User: The target is a carboxymuconolactone decarboxylase family protein from Sphingobium.

Target sequence: MHTQLNWMDAQPAAAKAMMALEGAVLKGAIEKPLAELVRMRVSQMNGCAFCMDMHSHDMIKAGENPQRIFVLSGWRDSPVFSGRERAALAWAEAMTSLASGHPDAAAHEALDAHFTDAEKVELTLLIVTINGWNRFGVGFGMVHPLRN

Starting minibinder: SSYQFNLLMAGQKIILDMDEGGVDLDKYDDKTGLTYKQVLETFKNNPKLFDLLPDDQTEKLKKYISQ

Structure prediction before any mutation:
């Protein structure tokens, strides 16, 4: 069994860089409920339990309908997501799984229909940033708290 | 540590509120279990936490702490 590395102490510069990315995401125009959906979906795809716990908790505290969280991984088959939300989720999945293939024409078209050019870049930065957090969380064994 | 991460995220929330025209120091951050005042005091008492933040974020938090 390999012990958890405290990566923030081992190399503070890495945490500093991730916090700069996070700051840039938070200053952007992507609405917070959509950003949380994207963060949660990417965290599910990467299997980051620490991040899934944090974002699902934050979503519920912010008034998110729990049904939307429960069905999120099946969003394609669910009527509870808007066109803008579906476009962001398709983009997030494609950009997280690049080794399995690149975004298709439908993903690009949906993105074009719902996001400005600035928002497309901001959404992509959000996706990059949460993927980065997931890699540190999974790679160095960050553990979520127990609840109840 | 997860607690360090949670403190950094709370600091970001405080900075966002500062940028939006004001912060409520009594506001509670459930991930740290601290009010925003207590989060700021934690940064003040543990200055190595600032090594985890870019300079512009550090400067914002330090200005608020020094008041």

All structures and binding effects here are computed predictions, not experimental measurements.

What happens with valine in place of the binder's Ile14 and phenylalanine in place of Leu52?

Advisor: Predicted binding is reduced, so the starting design remains the template for further mutations. Phe52 meets the target's Met8, Pro12 and Ala15 just as leucine does, and position 14 has no steady contact either way. Contacts lost elsewhere, including binder Met9 against target Trp133, may be responsible.

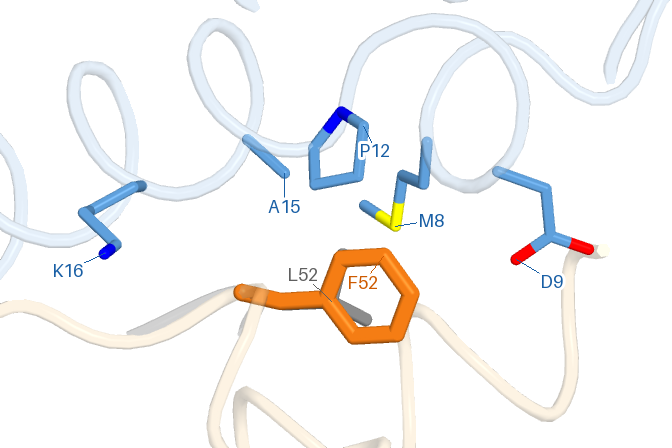
Phenylalanine (orange) in place of Leu52 (gray), with target Met8, Pro12 and Ala15 (blue). Dashes in these pictures mark polar contacts in a single prediction; a bond that most other predictions lack is treated as absent in the text.

User: And alanine in place of Gln4, phenylalanine in place of Met9 and tyrosine in place of Gln12?

Advisor: These first-helix mutations are expected to hurt. Ala4 loses hydrogen bonds to target Asn6 and Asp9, Tyr12 trades target Leu26 for Glu22, and Phe9 keeps methionine's partners. Their effects cannot be separated.

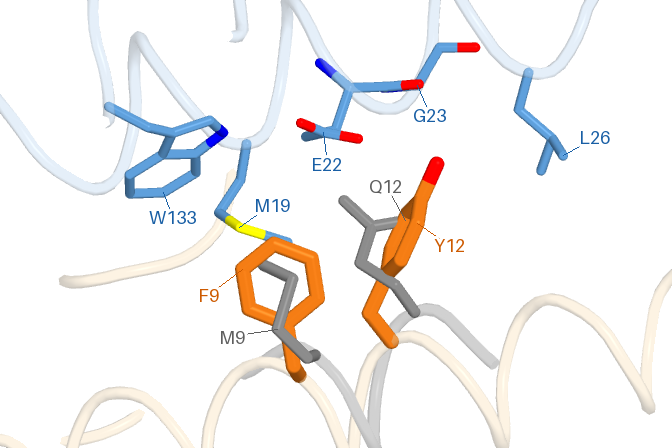
Tyrosine in place of Gln12 and phenylalanine in place of Met9, with target Met19, Glu22 and Trp133.

User: What about glutamine in place of both Lys31 and Lys60, with phenylalanine in place of Leu53?

Advisor: This mutant is predicted to bind worse. Gln31 exchanges a salt bridge to target Asp58 and packing against Met54 and His57 for hydrogen bonds. Phe53 still touches target Met19, but binder Leu52 loses its backbone hydrogen bond to target Lys16. Removing Lys60's charge near target Lys27 apparently cannot compensate.

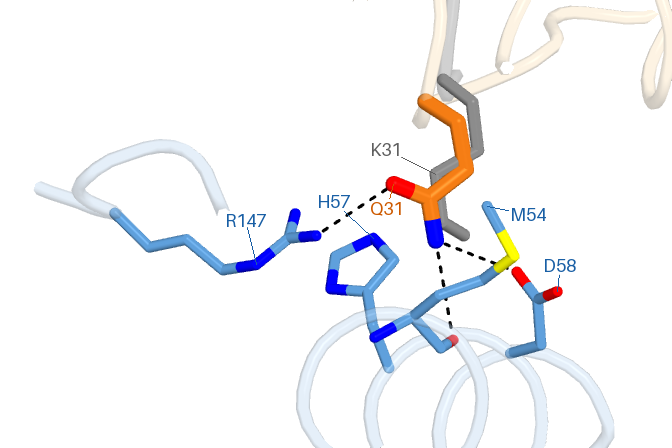
Glutamine in place of Lys31, with target Met54, Asp58 and Arg147.

User: Histidine in place of Lys31 and methionine in place of Leu52?

Advisor: The pair is predicted to stabilize the complex and enters the template. Loop residue His31 keeps lysine's packing on target Met54 and His57 and hydrogen-bonds to Asp58 and Arg147, plausibly easing repulsion from that arginine. Met52 retains leucine's contacts, though it could also contribute.

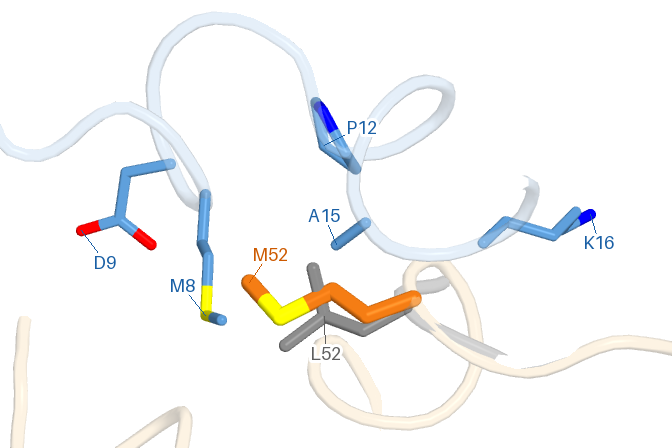
Methionine in place of Leu52, with target Met8, Pro12 and Ala15.

User: How about aspartate in place of His31 and phenylalanine in place of Leu53?

Advisor: Predicted binding is sharply reduced. Asp31 forms a salt bridge with target Arg147, but gives up histidine's packing and puts negative charge beside target Asp58. Phe53 stays against target Met19, while binder residue 52 again loses its backbone bond.

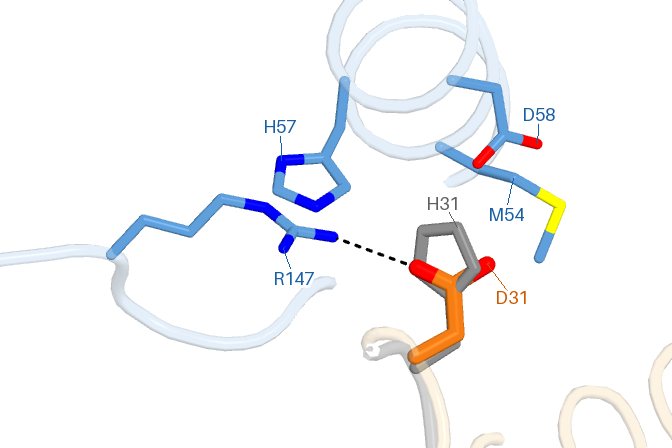
Aspartate in place of His31, with target Asp58 and Arg147.

User: Tyrosine in place of Asn6?

Advisor: This is expected to enhance affinity, and the mutant becomes the template. Asparagine only grazes target Phe50 and Met54 from the first helix. The larger aromatic ring rests against both, probably burying more hydrophobic surface.

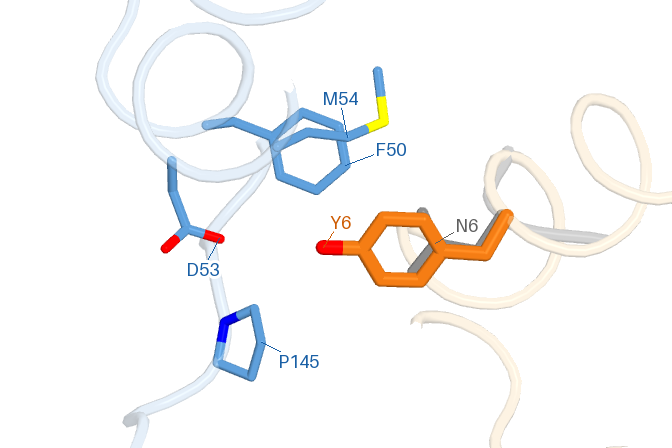
Tyrosine in place of Asn6, with target Phe50 and Met54.

User: What about leucine in place of Val23 and tyrosine in place of the binder's Lys27?

Advisor: Predicted binding is essentially unchanged, and the template stays. Neither loop position starts with a steady target contact. Tyr27 gains a hydrogen bond to target Lys61, perhaps offset by one lost between binder Gln57 and target Met19.

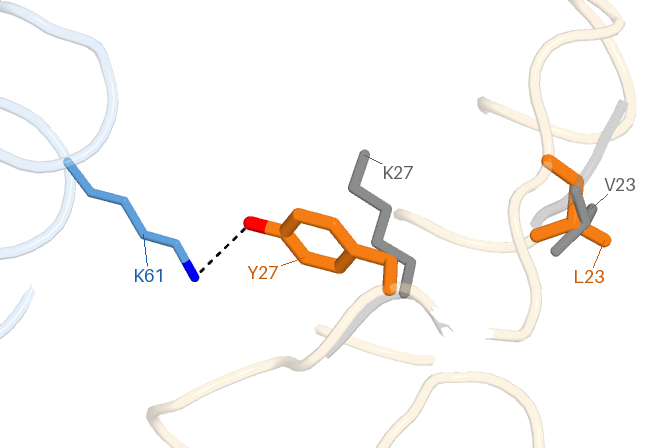
Tyrosine in place of Lys27 and leucine in place of Val23, with target Lys61.

User: Serine in place of Asp30 and lysine in place of Leu53?

Advisor: Together they are predicted to destabilize the complex. Ser30 keeps the hydrogen bond to target His57 but, being neutral, loses the salt bridge to Lys61. Lys53 merely brushes target Met19, where leucine makes hydrophobic contact.

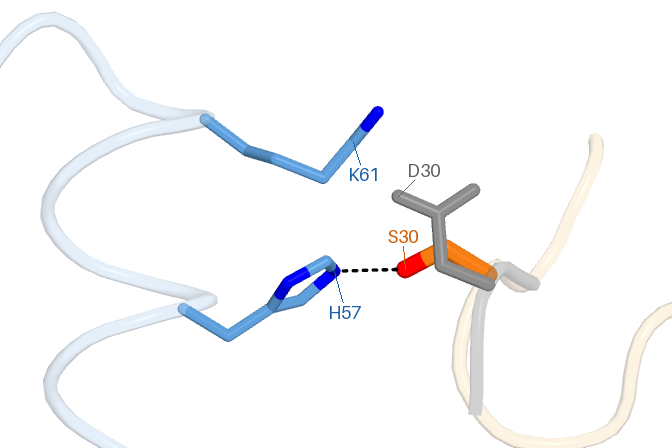
Serine in place of Asp30, with target His57 and Lys61.

User: And leucine in place of Phe5, tryptophan in place of Asp30 and glutamine in place of Pro54?

Advisor: These are expected to reduce affinity. The smaller Leu5 still sits among target Met8, Phe50, Trp133 and Met142 but misses Met54. Trp30 forfeits the polar bonds to target His57 and Lys61, and Gln54 loses target Met19. Any of these could matter.

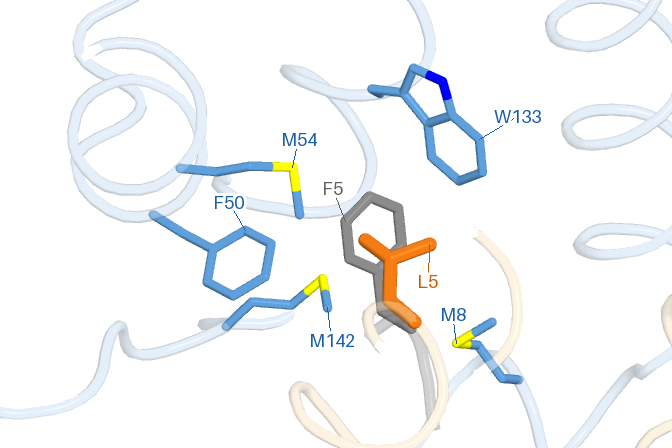
Leucine in place of Phe5, with target Phe50, Met54 and Trp133.

User: What of leucine in place of Gln12, valine in place of Ile15 and lysine in place of Gly22?

Advisor: Predicted binding is improved, and all three join the template. Leu12 gives up a hydrogen bond to target Met19's backbone, yet extends its packing from Met19 and Leu26 to Glu22 and Gly23. Binder Leu16 also reaches target Lys27. Positions 15 and 22 lack steady target contacts, so Leu12 is the likeliest contributor, though its effect is not isolated.

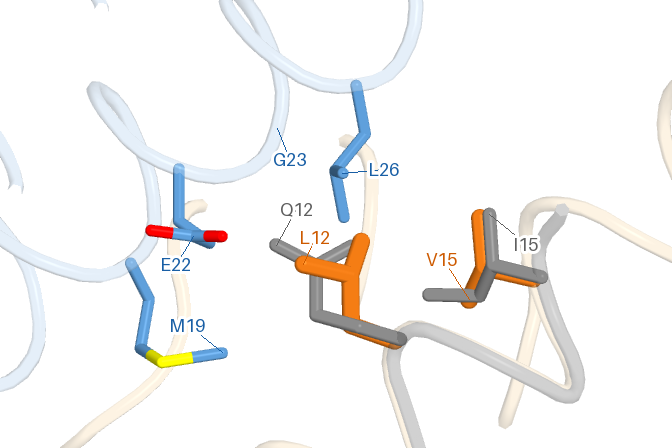
Leucine in place of Gln12 and valine in place of Ile15, with target Met19, Glu22, Gly23 and Leu26.

User: Glutamate in place of Leu12?

Advisor: That mutant is predicted to bind worse. Glu12 still touches target Met19 and Leu26, but probably repels nearby Glu22. Binder Leu16 also comes away from target Leu26 and Lys27.

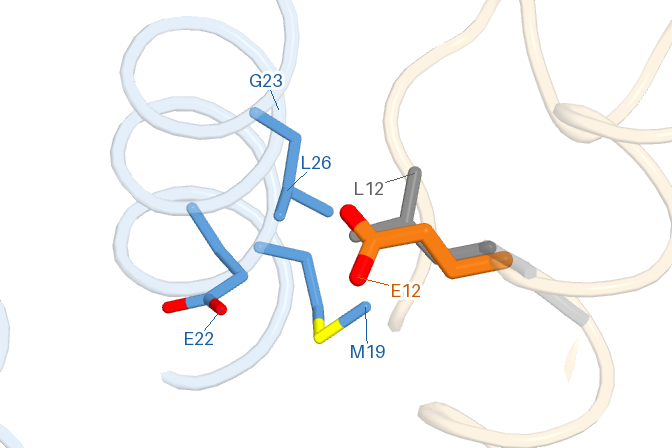
Glutamate in place of Leu12, with target Met19, Glu22 and Leu26.

User: Leucine in place of Pro54?

Advisor: This is predicted to destabilize the complex greatly. Leu54 keeps target Lys16 and Ala20 but loses Met19, and binder Met52's backbone bond disappears. Proline's rigid ring may hold this loop in a shape that fits the target helix.

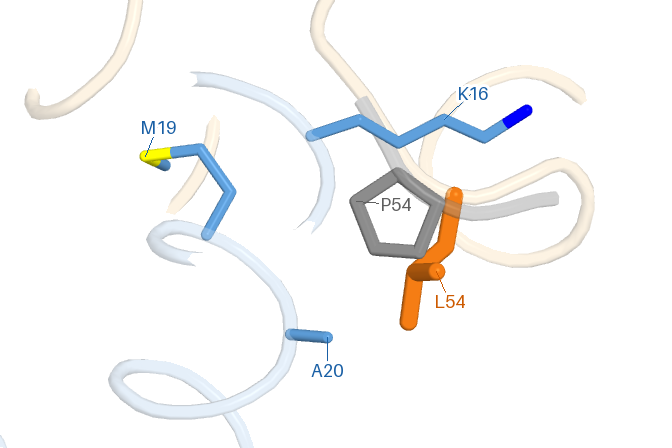
Leucine in place of Pro54, with target Lys16, Met19 and Ala20.

User: How about asparagine in place of Leu16, isoleucine in place of Asp56 and methionine in place of Gln57?

Advisor: Expected affinity is about the same, so the template stands. Asn16 keeps target Leu26 but not Lys27, Ile56 drops the salt bridge to that lysine, and Met57 loses the hydrogen bond to target Met19. A new salt bridge from binder Asp55 to target Lys16 might compensate, although it also appears in poorer mutants.

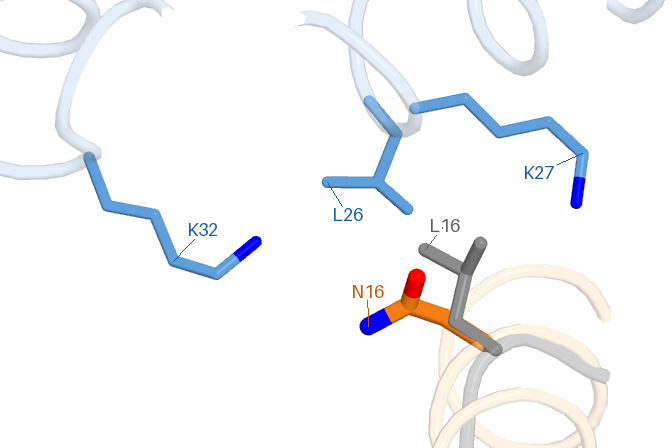
Asparagine in place of Leu16, with target Leu26 and Lys27.

User: Lysine in place of Leu8 and alanine in place of Leu53?

Advisor: The combination is expected to hurt badly. Both leucines lie against target Met19. Lys8 keeps that contact but brings charge to a hydrophobic patch, while the short Ala53 no longer reaches it. Either or both may be responsible.

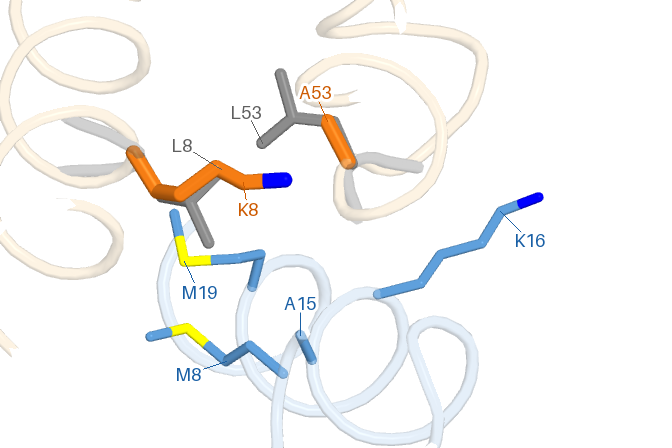
Lysine in place of Leu8 and alanine in place of Leu53, with target Lys16 and Met19.

User: Glycine in place of Gln4?

Advisor: Predicted binding hardly changes, and the template keeps glutamine. Glycine loses the hydrogen bonds to target Asn6 and Asp9 and most contact with Met8, suggesting these add little.

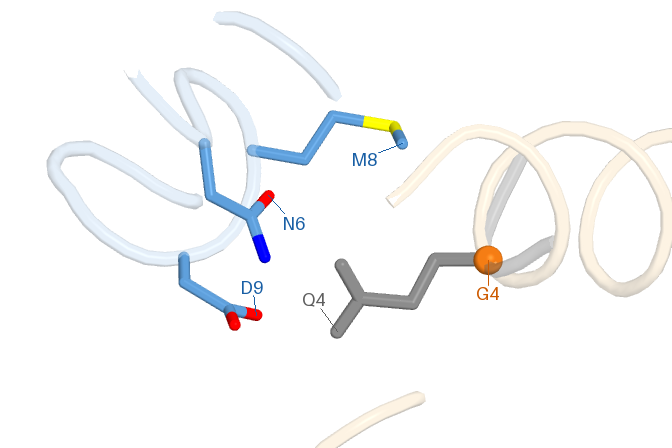
Glycine in place of Gln4, with target Asn6, Met8 and Asp9.

User: And asparagine in place of Ser2, glutamine in place of His31 and phenylalanine in place of Leu53?

Advisor: They are expected to reduce affinity. Asn2 adds contact with target Met142, but Gln31 offers hydrogen bonds without histidine's packing, Phe53 leaves target Met19, and binder Met52 loses its backbone bond. Gln31 only ever appears alongside Phe53, so its own effect is uncertain.

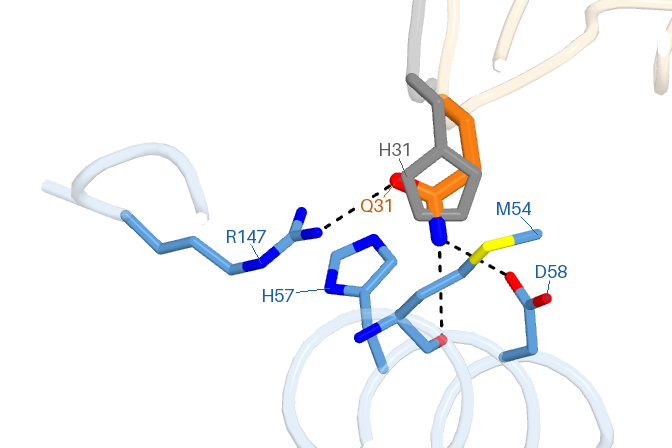
Glutamine in place of His31, with target Met54, His57, Asp58 and Arg147.

User: Which design is best overall?

Advisor: It is the current template: SSYQFYLLMAGLKIVLDMDEGKVDLDKYDDHTGLTYKQVLETFKNNPKLFDMLPDDQTEKLKKYISQ

Carrying Tyr6, Leu12, Val15, Lys22, His31 and Met52, it is predicted to bind far better than the start, with a confidently modelled interface.

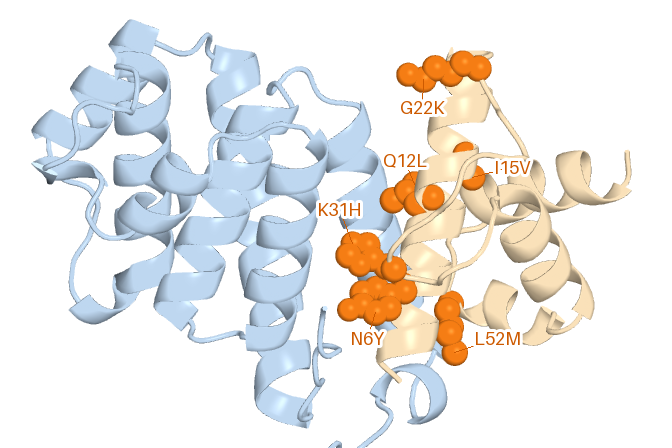
The final complex, with the target pale blue, the binder pale orange and the changed side chains as orange spheres.

User: What does this target want from a binder?

Advisor: The predictions favor a hydrophobic face on the binder's first helix: aromatic rings at 5 and 6 against target Phe50 and Met54, and leucines at 8 and 12 around target Met19. In the binder's loops, they favor aspartate at 30 for target His57 and Lys61, and histidine at 31, which both packs and hydrogen-bonds. Binder Leu53 and Pro54 cover target Met19 and may support Met52's backbone bond to target Lys16. Binder Gln4 appears dispensable.

They disfavor negative charge at binder position 12 and replacing Pro54. Aspartate at 31, lysine at 8 and replacing Asp30 or Leu53 also look worth avoiding, although that evidence comes only from combined mutations.